# A nanobody against a bacterial HEAT repeat protein

The target, a bacterial HEAT repeat domain-containing protein: MYMSSLEERRARRNEIKLVTAALYEAKVKNEEILRVLMKVCEADREEATSAFQNEKFMLHPCRELYQYLILEKGFEEHDADVFVHTKAVRALADNKELSELSPAKMFDTINKAKK

The starting nanobody: EVQLVESGGGVVQPGRSLRLSCAASGFSVSGSEMHWVRQAPGKGLEWIGYINFYGGKQYNPSLKSLVTISRDDSTNTLYLQMNSLRAEDTAIYYCAKSSSFSRRASDLEYFDYWGKGTLVTVSS

The two are predicted to dock like this:
């Protein structure tokens, strides 16, 4: 099947996500992350902003929480994955300021809010 | 169980507008990266665009002026607005949920759930 357009699009997106994650982990300032994405990855401003926001408010907090669940709370990988994909993603989408909390506080907050 | 059901397709005259819907169940569209993809007869899959966790949007540059993606969190529904339709826009239109989180940033993104599609035929 000919899928080059879709596959090329997804490959480019994965590249941008990886670069964003690396720069964010290295504590590069916001403006520089956007500048590098726009210059090196040829992202437009909207795409670069979206990638940065996804990393800061969703992907990075989820990775930190996943590690916390495994290392400190004794979750098995499957259980940690389920918690992050169901409860944490929803909580962060509803309140992105949860991303500013430590993984421990984030977990306690999400766990208390369960219905 | 995760389900995606597209609707709103049909026969439409060139130059007209059409809005497609994608009803989602088993997950929240607001916490997911949601995509629209289409397949014209005899062609491969063509990516239309997405809306991400925070409402950010990106579109295929060739379609950007013709399409708008939106969502309604209260009904858990994704929309595709298409304007100034042309015969070349005849296709089956799919909504898809991207794999969301992966524990490694280098893991490849893929569509883990697809709808059955809705047919749009642009014909005079």
């Amino acid at each position: 099947m000919y899928m080059s357009s879709l596959e090329e699009r997804r490959a480019r997106r994965n590249e941008i996500k990886l670069v964003t994650a690396a720069l964010y982990e290295a504590k590069v300032k916001n403006e520089e992350i956007l500048r590098v994405l726009m210059k090196v990855c040829e992202a437009d401003r909207e795409e670069a902003t979206s990638a940065f926001q996804n990393e800061k408010f969703m992907l990075h907090p989820c990775r930190e929480l996943y590690q916390y669940l495994i290392l400190e709370k004794g979750f098995e990988e499957h259980d940690a994955d389920v918690f992050v994909h169901t409860k944490a993603v929803r909580a962060l989408a509803d309140n992105k300021e949860l991303s500013e909390l430590s993984p421990a506080k984030m977990f306690d907050t999400i766990n208390k809010a369960k219905k | 169980e995760v389900q995606l059901v597209e609707s709103g397709g049909g026969v439409v005259q060139p130059g007209r507008s059409l809005r497609l819907s994608c009803a989602a169940s088993g997950f929240s569209v607001s916490g997911s990266e949601m995509h629209w993809v289409r397949q014209a007869p005899g062609k491969g899959l063509e990516w239309i665009g997405y809306i991400n966790f925070y409402g950010g949007k990106q579109y295929n540059p060739s379609l950007k002026s013709l399409v708008t993606i939106s969502r309604d969190d209260s009904t858990n529904t994704l929309y595709l607005q298409m304007n100034s339709l042309r015969a070349e826009d005849t296709a089956i239109y799919y909504c898809a949920k991207s794999s969301s989180f992966s524990r490694r940033a280098s893991d490849l993104e893929y569509f883990d759930y697809w709808g059955k599609g809705t047919l749009v035929t642009v014909s005079s």

The site is almost entirely helical. Target L6 meets the binder's framework, a basic stretch including target R13 and K17 faces binder glutamates, and target N54, F57 and M58 support CDR2. CDR3 reaches the surface around target Y66 and H85. Numbering is sequential along each chain and follows no antibody scheme.

Every structure and outcome here reflects a computational view of the interface, with nothing measured in a laboratory.

## The basic helix and the CDR3 arginine

The first candidate changes Y to Q at position 50, and predicted affinity rises sharply. The CDR2 tyrosine rested against target R13, whereas glutamine hydrogen-bonds to it. Binder W47 now also meets R13, binder E33 moves its salt bridge from R13 to target K17, and binder F53 reaches target L59. A slimmer polar side chain may let these neighbours settle better. This becomes the working design.

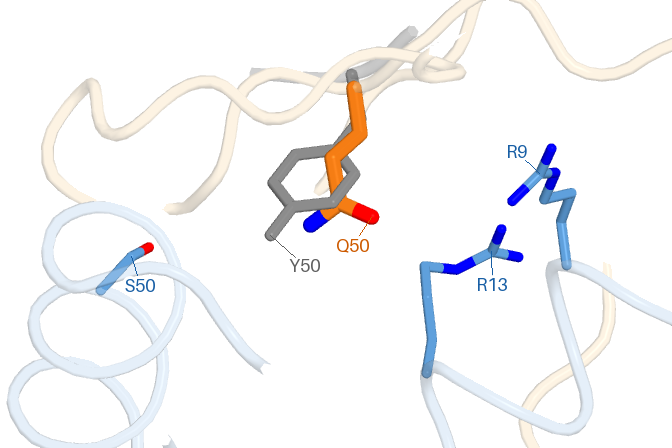
Y to Q at position 50, with the old side chain gray, the new one orange, and target R9, R13 and S50 blue. These views use one predicted model apiece and draw its polar contacts as dashes; some don't hold up in repeat predictions, and the text doesn't count them.

With R to N at position 103, predicted affinity falls. The arginine lies against target Y66, hydrogen-bonds to it and pairs with target E77. Asparagine keeps the packing and bonds to target D81, but loses both original polar links, while binder F101 loses its backbone bond to target H85. Length and positive charge probably matter here, and R103 stays.

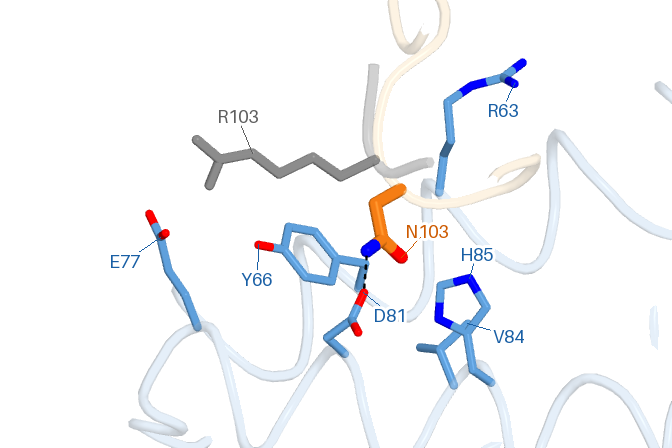
R to N at position 103, near target Y66, E77, D81 and H85.

## CDR2 and the rim of the interface

Combining Q to Y at position 50 with F to K at position 53 lowers predicted affinity steeply. No reliable binding arrangement emerges, so the new contacts are unknown. One edit undoes a favourable substitution, and the other puts a charge where a ring met hydrophobic target M58 and L59. Either could contribute, and neither is kept.

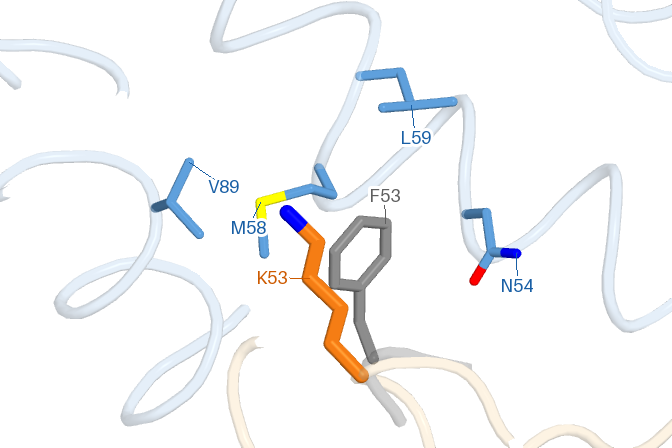
F to K at position 53, laid onto the earlier pose beside target N54, M58 and L59.

The next candidate pairs S to E at position 28 with A to E at position 105, and predicted affinity falls far. Binder S28 hydrogen-bonded to target R90, while binder A105 grazed target L18, A21 and R63. The variant cannot be placed with confidence and is dropped. Nearby arginines evidently do not guarantee a welcome for glutamates.

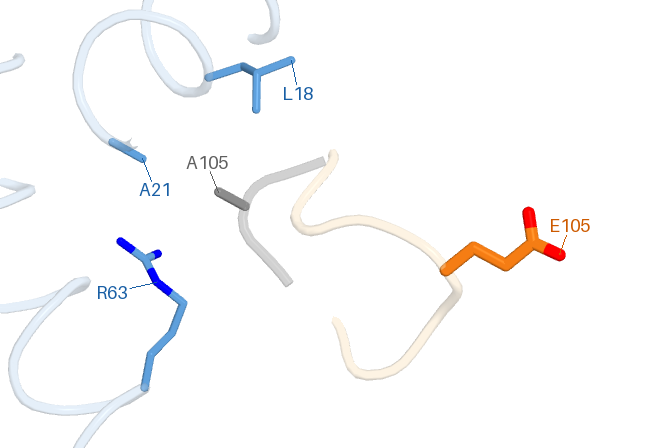
A to E at position 105, laid onto the earlier pose beside target L18, A21 and R63.

G to S at position 31, together with Y to R at position 110, leaves predicted affinity about level. Serine adds a light touch on target R90, and the new arginine finds no steady partner where tyrosine brushed target R10. Elsewhere, binder E109 gains a backbone bond to R10 but loses its salt bridge to target K17, and binder Q50 loses its bond to target R13. The working design stands.

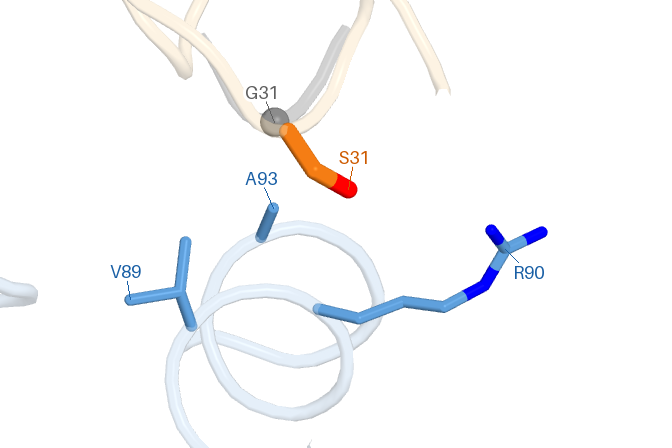
G to S at position 31, near target V89, R90 and A93.

Changing K to Y at position 57 brings a large fall in predicted affinity. Both residues only skim target E46, so direct contacts do not explain it. Farther away, binder W47 and Q50 lose their contacts with target R13, and binder E33 returns to it from target K17. The effect may be indirect; lysine is retained.

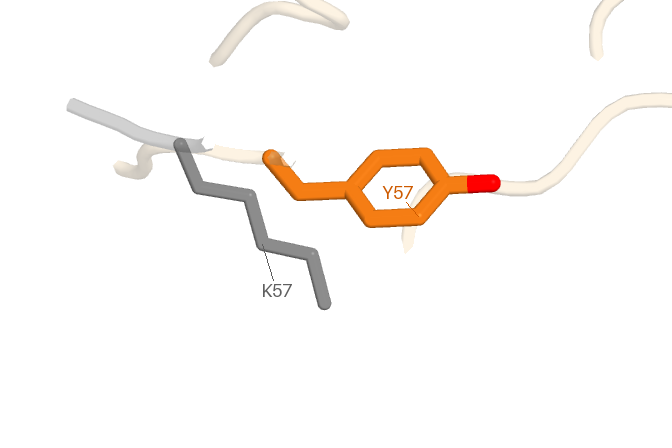
K to Y at position 57, with no target residue close enough to draw.

## Side chains of CDR2 and CDR3

After R to S at position 103, predicted affinity drops heavily. The candidate has no dependable pose and is set aside. Serine, like asparagine, is short and neutral, which supports the inference that arginine's reach to target Y66 and E77 matters.

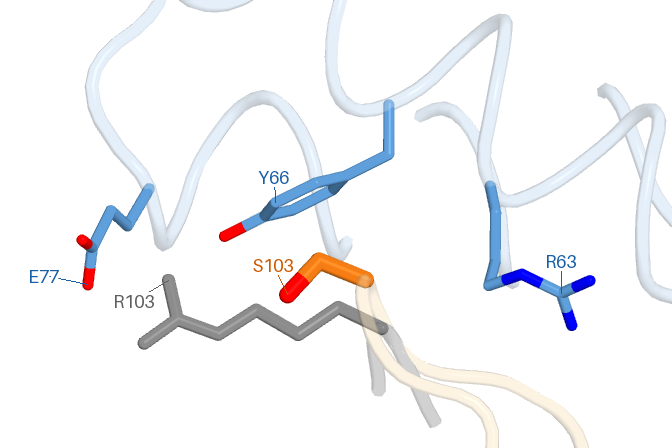
R to S at position 103, near target R63, Y66 and E77.

Y to N at position 54, combined with R to S at position 103, also sends predicted affinity far down. Binder Y54 lay against target F57, M58, A93 and K96, but the variant's placement is uncertain. Since S103 alone causes a large fall, the asparagine cannot be judged separately. Both edits are discarded.

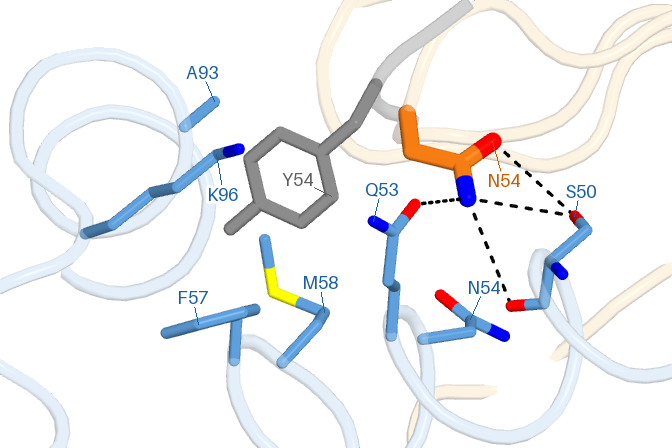
Y to N at position 54, near target F57, M58, A93 and K96.

On its own, F to S at position 53 cuts predicted affinity severely. No convincing complex is modelled. A small hydroxyl side chain probably cannot cover target M58 and L59 as the ring does, and F53 remains.

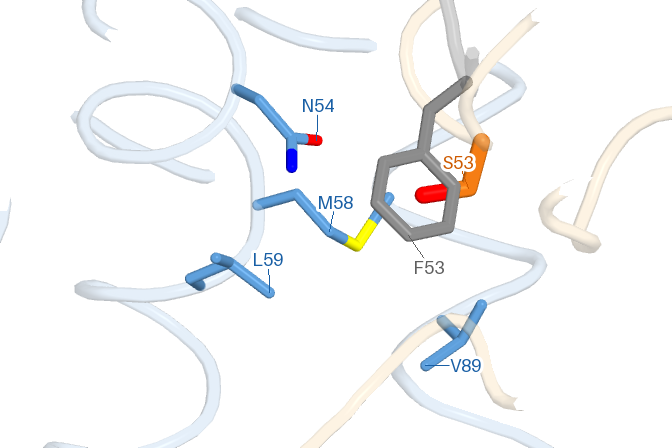
F to S at position 53, near target N54, M58 and L59.

For A to S at position 105, the fall in predicted affinity is again large. Alanine's faint contacts with target L18, A21 and R63 offer little explanation, and the variant has no trustworthy pose. Alanine may help shape the loop, and it is kept.

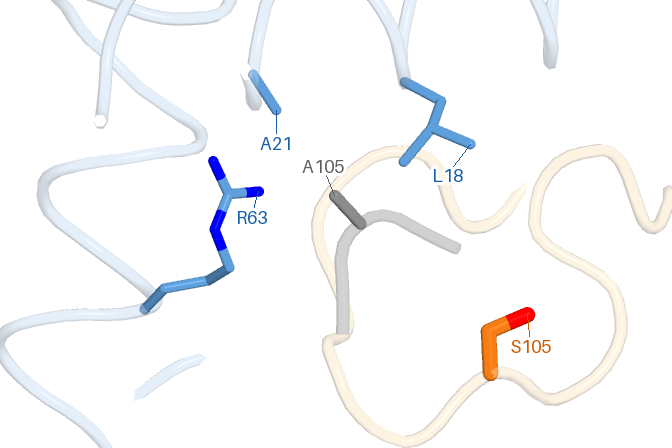
A to S at position 105, laid onto the earlier pose beside target L18, A21 and R63.

Next door, S to H at position 106 makes predicted affinity plunge. Serine only brushed target L18, and the histidine variant cannot be reliably positioned. Limited room in the loop is a possible cause, though the contacts do not establish it. Serine stays.

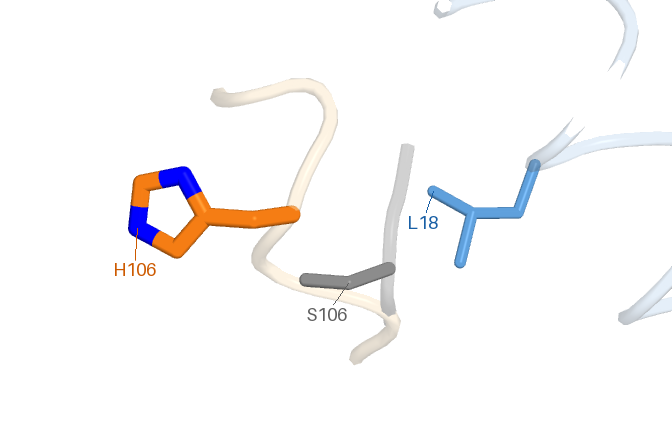
S to H at position 106, near target L18.

A candidate with Y to F at position 54 raises predicted affinity. The ring still lies against target F57, M58 and K96, although hydrogen bonds to the backbone of target F57 and L92 disappear, as does binder K64's salt bridge with target D44. Those hydrogen bonds may not have repaid the cost of stripping water from the hydroxyl. F54 joins the working design.

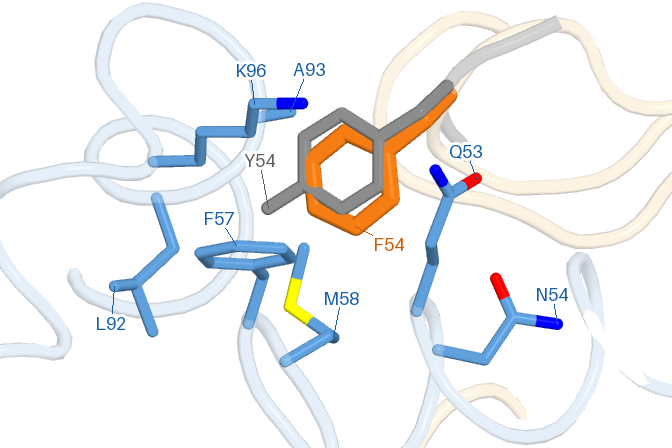
Y to F at position 54, near target F57, M58, L92 and K96.

## CDR1 and its neighbouring loops

When S to R at position 30 accompanies R to S at position 103, predicted affinity falls. Binder R30 turns marginal contacts into a bond to the backbone of target A93 and a salt bridge with target D94. Binder S103 still touches target Y66 but loses the polar links to it and to target E77. The new contacts apparently fail to cover the losses, and neither edit is adopted.

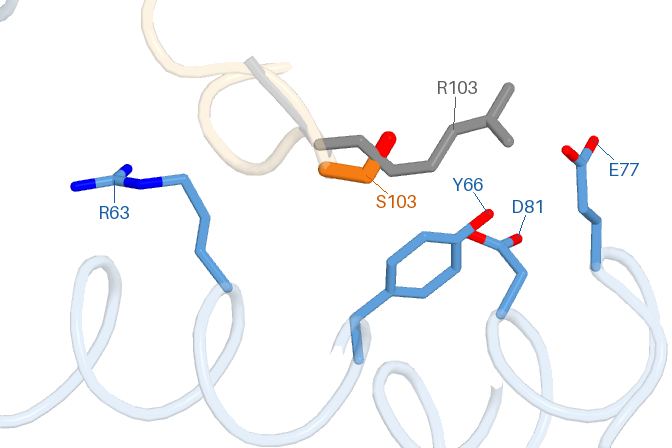
R to S at position 103, near target Y66, E77 and D81.

With G to S at position 31 and N to Q at position 52, predicted affinity rises. Serine lightly touches target V89, R90 and A93. The longer amide at 52 moves its hydrogen bond from target S50 to target N54. Binder K64 regains target D44, while binder E33 and Q50 lose bonds to target N54 and R13, respectively. Glutamine's reach may help, but neither edit is tested alone. Both enter the working design.

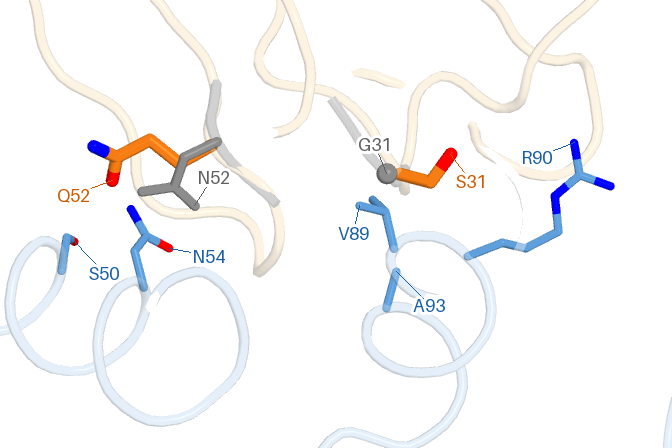
N to Q at position 52 and G to S at position 31, near target S50, N54, V89, R90 and A93.

F to K at position 53, now made alone, produces a steep fall in predicted affinity. The ring covered target N54, M58 and L59, and the lysine variant has no credible placement. As with serine, the loss of a broad nonpolar face is the likely cause. The edit is rejected.

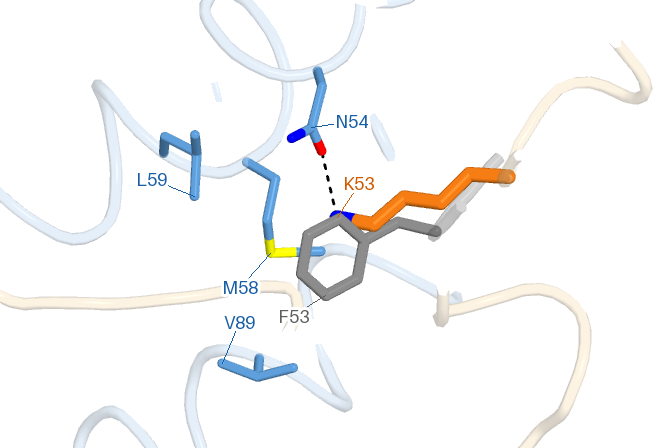
F to K at position 53, near target N54, M58 and L59.

Pairing F to I at position 54 with E to G at position 109 greatly lowers predicted affinity. The edits remove both the ring beside target F57 and the carboxylate that bridges target R13 and K17. The pose is unresolved, the two effects cannot be separated, and the pair is dropped.

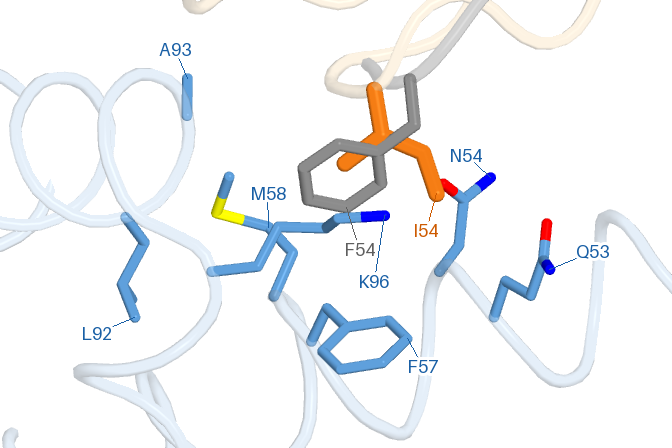
F to I at position 54, near target F57, M58 and K96.

With F to Y at position 27, predicted affinity is essentially unchanged. Phenylalanine scarcely reached target R90 and tyrosine holds no lasting contact, suggesting a peripheral position. The working design keeps F27.

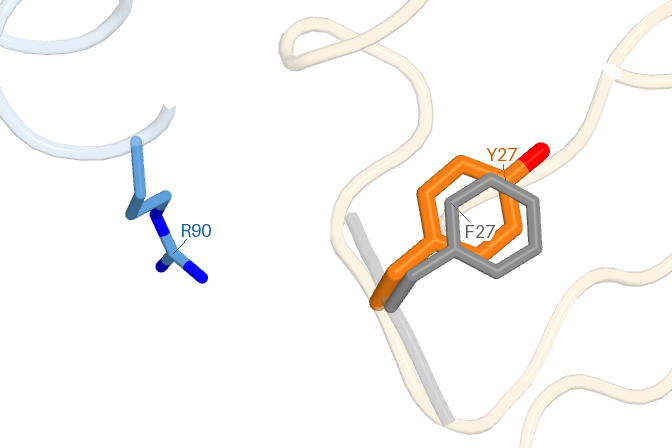
F to Y at position 27, near target R90.

## The whole interface

The best design overall carries S31, Q50, Q52 and F54. Its interface is confidently modelled, and its predicted affinity is far above that of the start.

Its sequence: EVQLVESGGGVVQPGRSLRLSCAASGFSVSSSEMHWVRQAPGKGLEWIGQIQFFGGKQYNPSLKSLVTISRDDSTNTLYLQMNSLRAEDTAIYYCAKSSSFSRRASDLEYFDYWGKGTLVTVSS

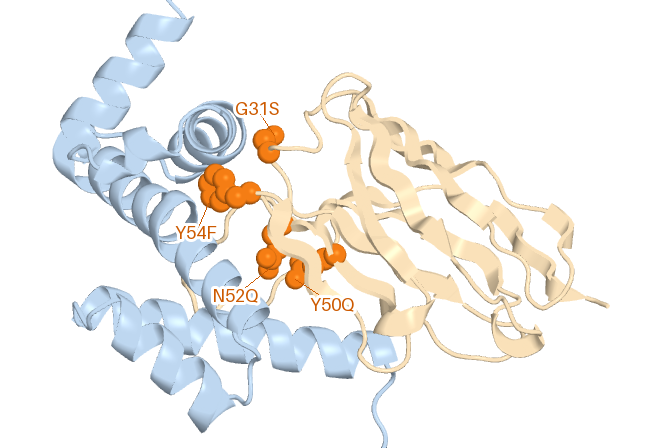
The final complex, with the target pale blue, the binder pale orange, and side chains that differ from the start as orange spheres.

The predictions favour phenylalanines at binder positions 53 and 54, against target F57, M58 and L59. Beside them, they prefer glutamine to tyrosine at 50, although its bond to target R13 need not persist, and they favour Q52 and S31 as a pair. In CDR3, position 103 is best served by a long, positive arginine reaching target Y66 and E77.

Other modelled contacts look worth preserving, though none is tested in isolation: aromatic F101 against target Y66 and H85, acidic E33 and E109 facing the basic helix, and hydrophobic L45, W47 and F111 around target L6. The predictions argue against small polar or charged residues at binder position 53, short neutral ones at 103, and casual changes to K57, A105 or S106, where sparse contacts conceal a large cost in predicted affinity.